# Editing a nanobody against a DUF3630 family protein

The starting design is a nanobody modelled against a helical face of a DUF3630 family protein from Thalassomonas. None of the structures or binding outcomes here was measured; all come from prediction.

Target: MSQTSPYLPAKLAFPRQQMITLVFNQYWDQEDIEELSGLIFSVLGQASPKNTVTGADREDIHFYWRDRVYMLYFETNSQSCWIEAEMPENTALLAEMFALLAPALS

Starting nanobody: QVQLVESGGGLVQVGGSLRLSCVVSGSVRSILNMGWYRQAPGKRREMVADINLLGTATYAGSVKGRFTISRDNAKKTSYLQMNNVKPEDTGVYYCRLGSWGEYWGQGTQVTVSS

In silico complex, binder last:
Amino acid sequence: MSQTSPYLPAKLAFPRQQMITLVFNQYWDQEDIEELSGLIFSVLGQASPKNTVTGADREDIHFYWRDRVYMLYFETNSQSCWIEAEMPENTALLAEMFALLAPALS
Amino acid sequence: QVQLVESGGGLVQVGGSLRLSCVVSGSVRSILNMGWYRQAPGKRREMVADINLLGTATYAGSVKGRFTISRDNAKKTSYLQMNNVKPEDTGVYYCRLGSWGEYWGQGTQVTVSS
């Protein structure tokens, strides 16, 4: 009945209140990023992608959430995933985002 | 092209039950959140229920405990089970699909009669 992902539970942290980091439960590659970002956006609700910059081992997703722009980064070599606010003055707003993501994805 | 096809609307007696369905057809990138909104005569469209990819549901306070949203990802379908309906539940119910954009159904009428 319940829908689960093989990538969950993830380990989420909010180091120094500067960025949200996510470590997924299993190895992922660039073709998995659509699914991983979908999990994140689905939990946030009302998130809408603005654009994506794709590199060889990296994907940078710009998205709107609650009238602000954020950056969702994936880097395959390090298996890194993190979120930053586009404008530094909006970094404090990540606390609300973390409060939604951590209970849902951990 | 993406279509959301609602079904299950109609006339229901106060205290009764009704089940709405919404089937997504066509090519869509990713189905994220699925939800139901309603609009009563003379009122703004309001959120009734939403369910995310993890199956976590959110409800408007006025329907909490009476309505249940669920989804079947394999069938690209969401369901709204409406129990113990009240006159104030009367309205047009719209299916909403969250993807890399948003999509709406055409609406289905629910009328609660005494």

Numbering runs sequentially along each chain, not by an antibody scheme. In the nanobody's CDR1, R29 forms a salt bridge with target E34, S30 hydrogen-bonds to the same glutamate, L32 rests on G38, and N33 hydrogen-bonds to S42. In CDR2, N52 and L53 also meet target S42, with L53 reaching L39, while L54 lies against L8 and A104. CDR3 sets W100 on target P49.

Every edit is to the nanobody, and each variant is built on the best design so far and compared with it.

## R96H

R96, in CDR3, only grazes target Q46. With histidine there, binding is predicted to be tighter, so the edit is kept.

H96 makes no lasting target contact, but L54 gains target V43, S99 hydrogen-bonds to the F41 backbone, and W100 meets S48. The benefit looks indirect: removing a long, charged side chain may let the loops settle closer.

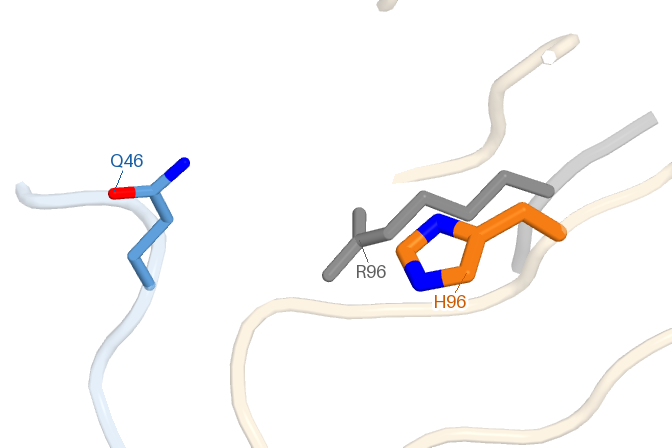
R96H near target Q46, with the old side chain in gray, the new one in orange and the target in blue. These views use one predicted model apiece and draw its polar contacts as dashes; only those that persist from model to model count as bonds in the text.

## S30G

S30 hydrogen-bonds to target E34. Swapping it for glycine is expected to make binding much weaker.

G30 still bonds to E34 through its backbone, but the contacts that arrived with H96 disappear. Glycine's flexibility may unsettle CDR1 and its neighbours.

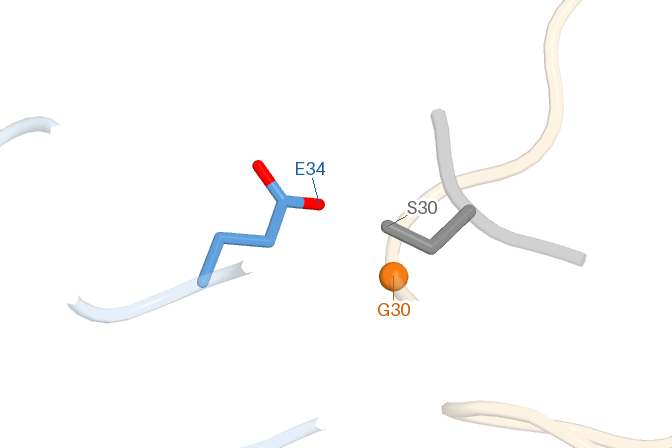
S30G beside target E34.

## L32I and G55R

L32 covers target G38, and G55 brushes Q3. For this pair, predicted binding is far lower.

No reliable complex emerges. Isoleucine's branching near the backbone could fit the helix poorly, or arginine could crowd CDR2, but the effects cannot be separated.

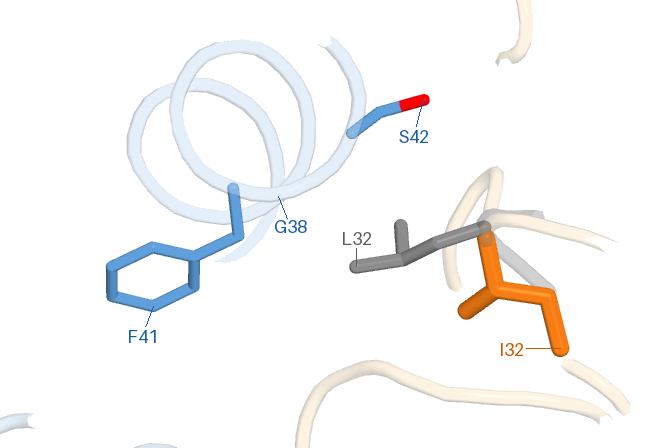
L32I with target G38, F41 and S42.

## L32W and L53M

L32 rests on target G38, while L53 touches L39 and S42 and bonds to S42 through its backbone. This variant is predicted to bind more tightly, and both edits carry forward.

The nanobody shifts. W32 spreads across target G38, F41, S42 and P49 and makes a backbone hydrogen bond to S42. M53 keeps leucine's contacts and adds G38. S30 and W100 gain bonds to E34, while N33 and S99 lose their hydrogen bonds to the target.

Having no side chain, G38 leaves an open patch on the helix that a broad ring and a flexible methionine plausibly fill well. Neither edit can take the credit alone.

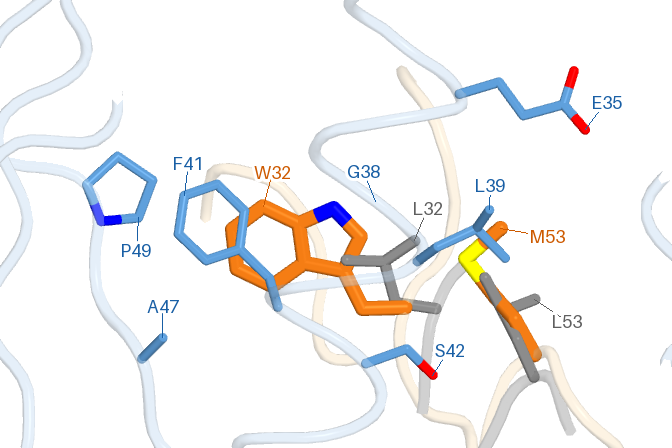
L32W and L53M around target G38, L39, F41, S42 and P49.

## N52K

N52 sits against target S42. Putting lysine here is expected to weaken binding sharply.

K52 bonds to the S42 backbone and some packing appears nearby, but W32 loses target P49, M53 loses its packing on S42, and S30 loses a bond to E34. Accommodating a long, charged residue seems to disturb the surrounding fit.

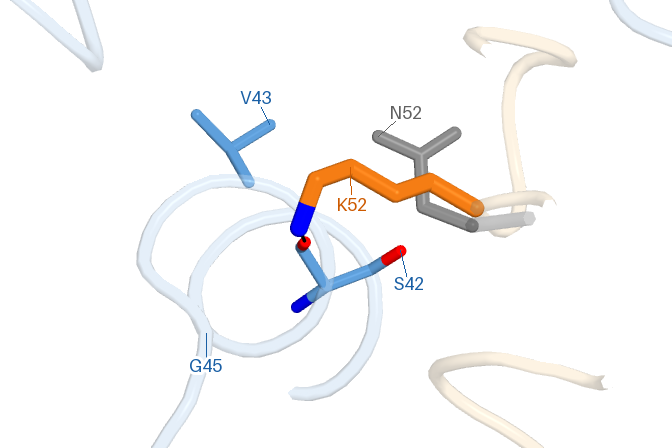
N52K with target S42, V43 and G45.

## R29M and N33L

R29 holds the salt bridge to target E34, while N33 now only skims F41 and S42. With both replaced, expected binding is far lower.

The prediction finds no convincing placement. Methionine cannot pair with glutamate's charge, a likely cost, though L33 may also contribute.

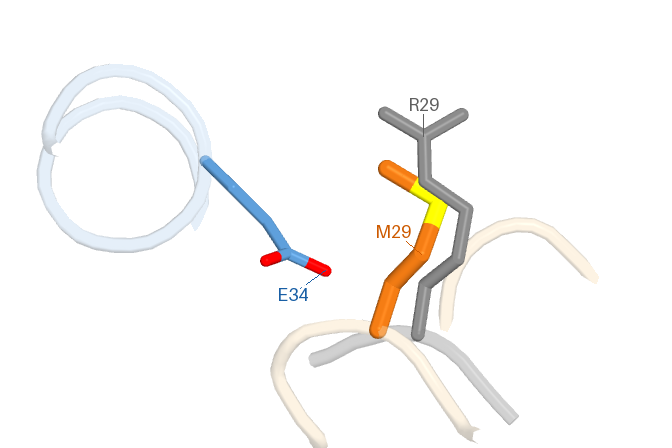
R29M beside target E34.

## S30L and N33S

S30 bonds to target E34 through both side chain and backbone, and N33 lightly touches F41 and S42. This variant is modelled as a looser binder.

L30 keeps the backbone bond and packing but has no hydroxyl to offer. S33 makes no lasting contact, and W100 loses its bond to E34. Weaker hydrogen bonding around that glutamate may matter, as may the change at 33.

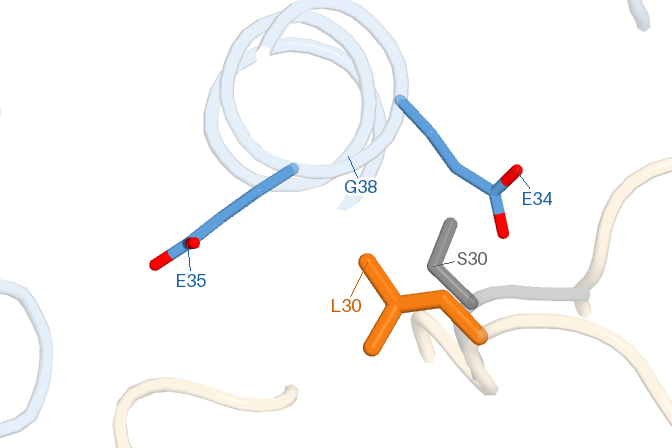
S30L with target E34, E35 and G38.

## N33E and L54I

N33 lies at the edge of target F41 and S42, and L54 leans on A104. Together, these edits are expected to make binding much weaker.

I54 retains A104 and E33 merely grazes G45, while S30 loses a bond to E34 and W32 leaves P49. A negative charge with no partner is one suspect, and the altered shape at 54 is another.

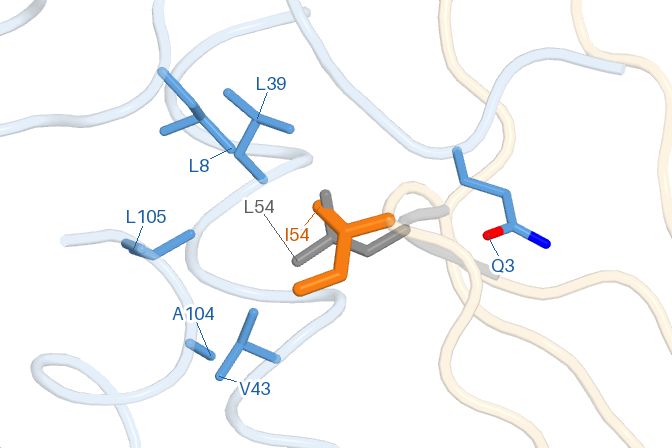
L54I among target L8, L39, V43, A104 and L105.

## N52H

N52 contacts target S42. For histidine in its place, predicted binding is lower.

H52 still meets S42, and L54 even gains target L8 and L39, so the contacts do not explain the decline.

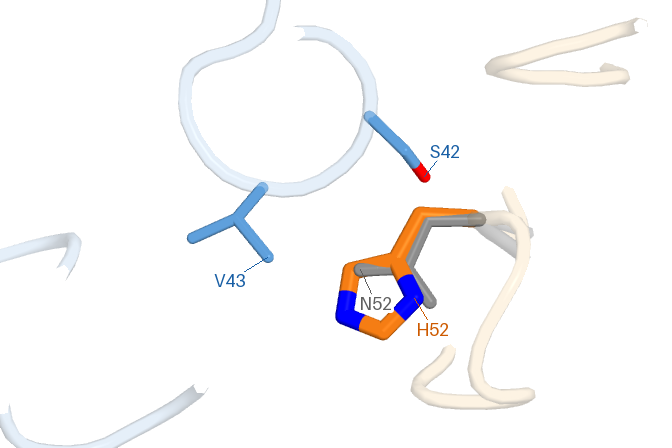
N52H with target S42 and V43.

## R29Y and N33F

R29 pairs with target E34, and N33 skims F41 and S42. With aromatic rings at both positions, modelled binding is far looser.

No dependable pose is found. Again the salt bridge is removed while position 33 turns hydrophobic, so either could be responsible.

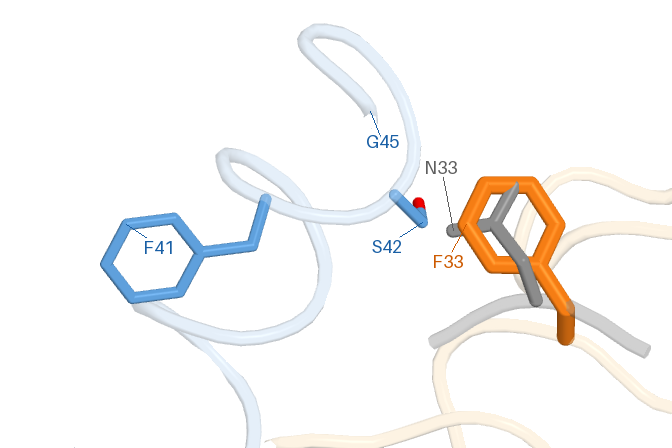
N33F with target F41, S42 and G45.

## N52Y and S99R

N52 rests on target S42, whereas S99 has no stable target contact. Adding these edits is predicted to weaken binding greatly.

The complex cannot be placed with confidence. Tyrosine may be too bulky beside S42, though the new arginine in CDR3 could also interfere.

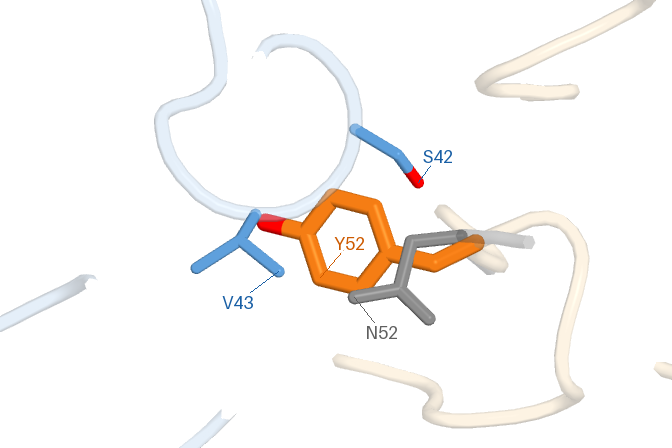
N52Y laid onto the earlier design's pose, with target S42 and V43.

## W32K

W32 spans target G38, F41, S42 and P49. For lysine here, computed binding is far lower.

There is no trustworthy pose to inspect. A thin, charged chain is probably a poor substitute for a flat ring on this largely nonpolar patch.

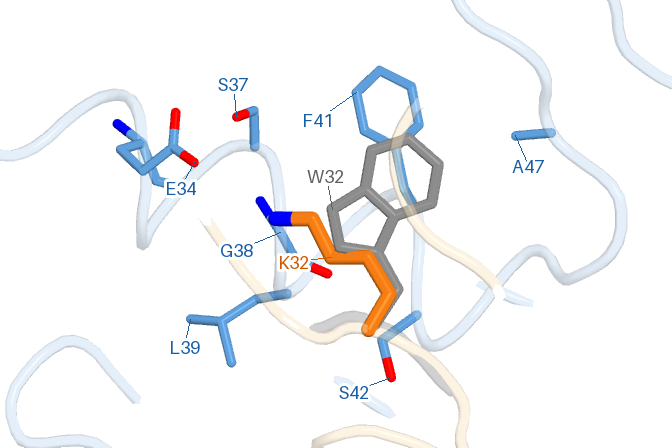
W32K laid onto the earlier design's pose, with target G38, F41 and S42.

## S30V and G98Q

S30 hydrogen-bonds to target E34, and G98, in CDR3, has no consistent contact. This variant is predicted to bind more tightly and becomes the best design so far.

V30 lies against target E34 and E35, and Q98 just reaches A47. W100 gives up its bond to E34 and its contact with F41. Hydrogen bonds from position 30 therefore look dispensable. Valine may suit the glutamates' nonpolar stems, or replacing glycine may steady CDR3.

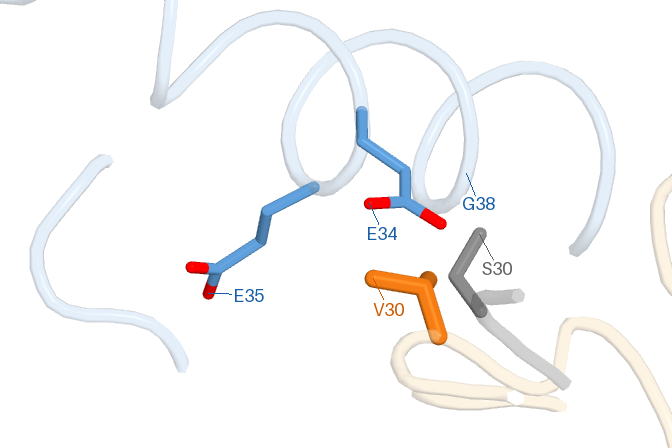
S30V with target E34, E35 and G38.

## M53Y

M53 covers target G38, L39 and S42. Tyrosine here is expected to make binding weaker.

Y53 keeps L39 and the backbone bond to S42 and adds a hydrogen bond to E35, but no longer packs against G38 or S42. L54 trades target A104 for L39 and, like R71, bonds to Q3. The new polar contacts apparently fail to repay the lost close fit.

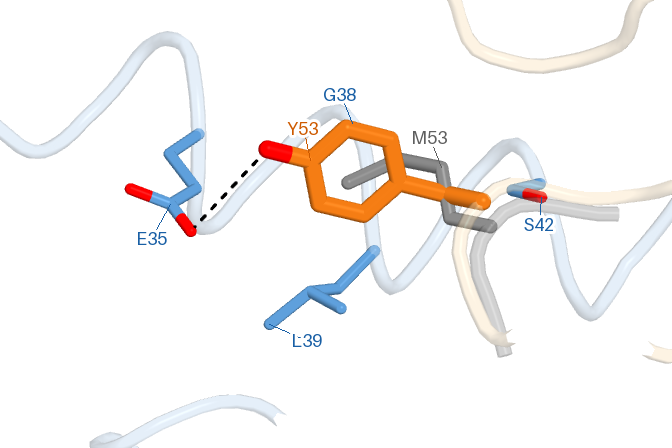
M53Y with target E35, G38, L39 and S42.

## V30S and W32F

V30 touches target E34 and E35, and W32 covers the patch from G38 to P49. For this pair, predicted binding is about steady, so the edits are not adopted.

S30 bonds to E34 again, and F32 reproduces tryptophan's contacts, though L54 loses A104. A smaller ring seems adequate. Since Q98 stays while serine returns, valine may not be essential to the earlier gain.

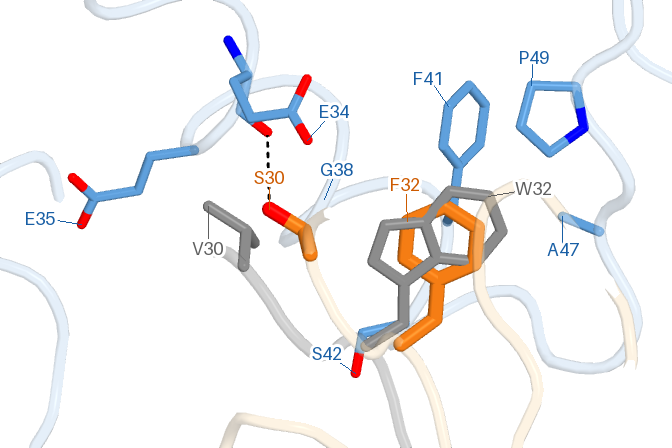
V30S and W32F with target E34, G38, F41, S42 and P49.

## V30E and W32Y

Here too, V30 starts against target E34 and E35, and W32 on G38, F41, S42 and P49. Computed binding is far looser with these replacements.

Y32 preserves the ring's contacts, while L54 again loses A104. E30 makes a backbone bond to E34 but brings its negative charge close to that glutamate. Repulsion is the likeliest explanation, although tyrosine is not tested alone.

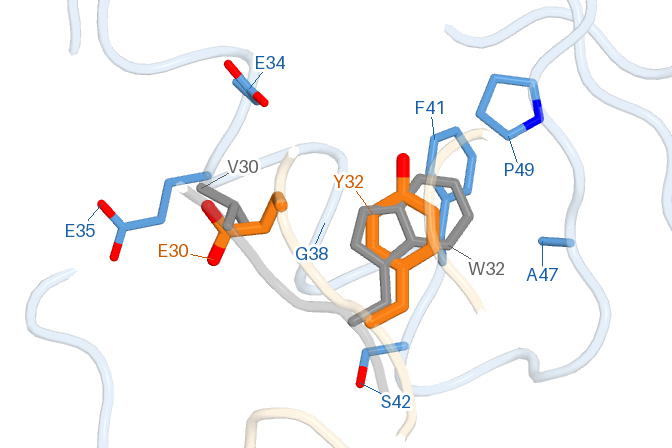
V30E and W32Y with target E34, E35, G38, F41 and S42.

## N52M

N52 lies on target S42. Methionine is expected to leave binding about the same, and asparagine stays.

M52 moves onto target V43, N33 regains its bonds to S42, and W32 exchanges P49 for A47. M53 loses packing on S42, and L54 loses A104. These changes seem to cancel, suggesting that this position tolerates a flexible, neutral chain better than a ring or a charge.

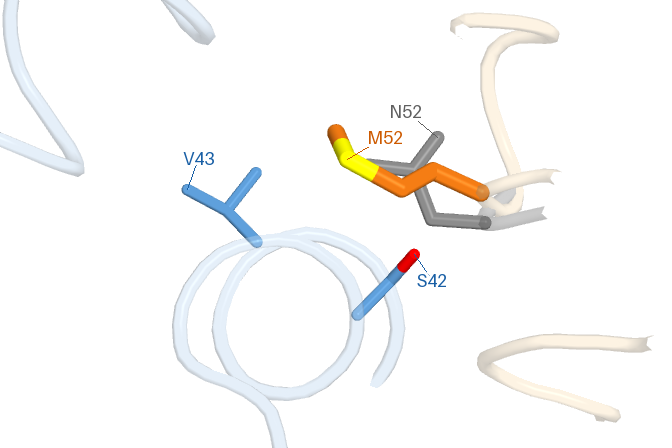
N52M with target S42 and V43.

## The resulting design

The best design overall carries S30V, L32W, L53M, R96H and G98Q. It is predicted to bind far better than the start, with a confidently modelled interface.

Final nanobody: QVQLVESGGGLVQVGGSLRLSCVVSGSVRVIWNMGWYRQAPGKRREMVADINMLGTATYAGSVKGRFTISRDNAKKTSYLQMNNVKPEDTGVYYCHLQSWGEYWGQGTQVTVSS

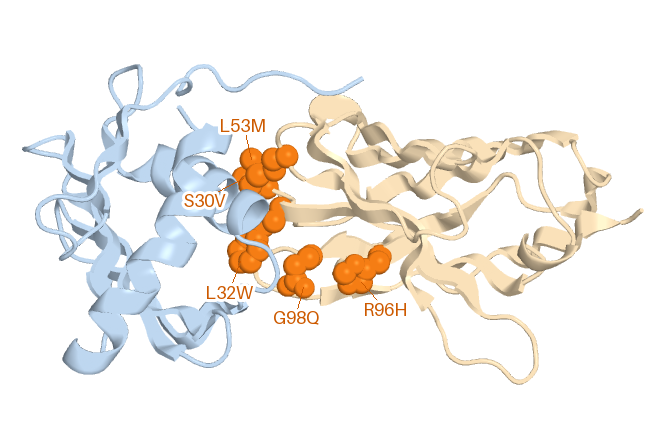
The whole final complex, target in pale blue and nanobody in pale orange, with side chains that differ from the start as orange spheres.

## What this target wants

The predictions favor nonpolar coverage of the target helix around G38 and S42. Nanobody position 32 suits an aromatic ring, tryptophan or apparently phenylalanine, reaching target F41 and P49. Beside it, methionine at 53 fits over G38 and L39 and fares better than tyrosine. Both positions bond to S42 through their backbones. L54 extends the nonpolar surface to target L8, V43 and A104, and W100 to P49 and I61.

At the acidic end, the predictions favor keeping R29 paired with target E34, though it was never replaced alone, and a small neutral valine or serine at 30. Position 52 does best with asparagine or methionine, and histidine is preferred to arginine at 96.

They argue against glycine or negative charge at 30, lysine at 32, and lysine or rings at 52. Every variant that changed N33 also lost ground, always alongside another edit, so keeping it is the cautious choice.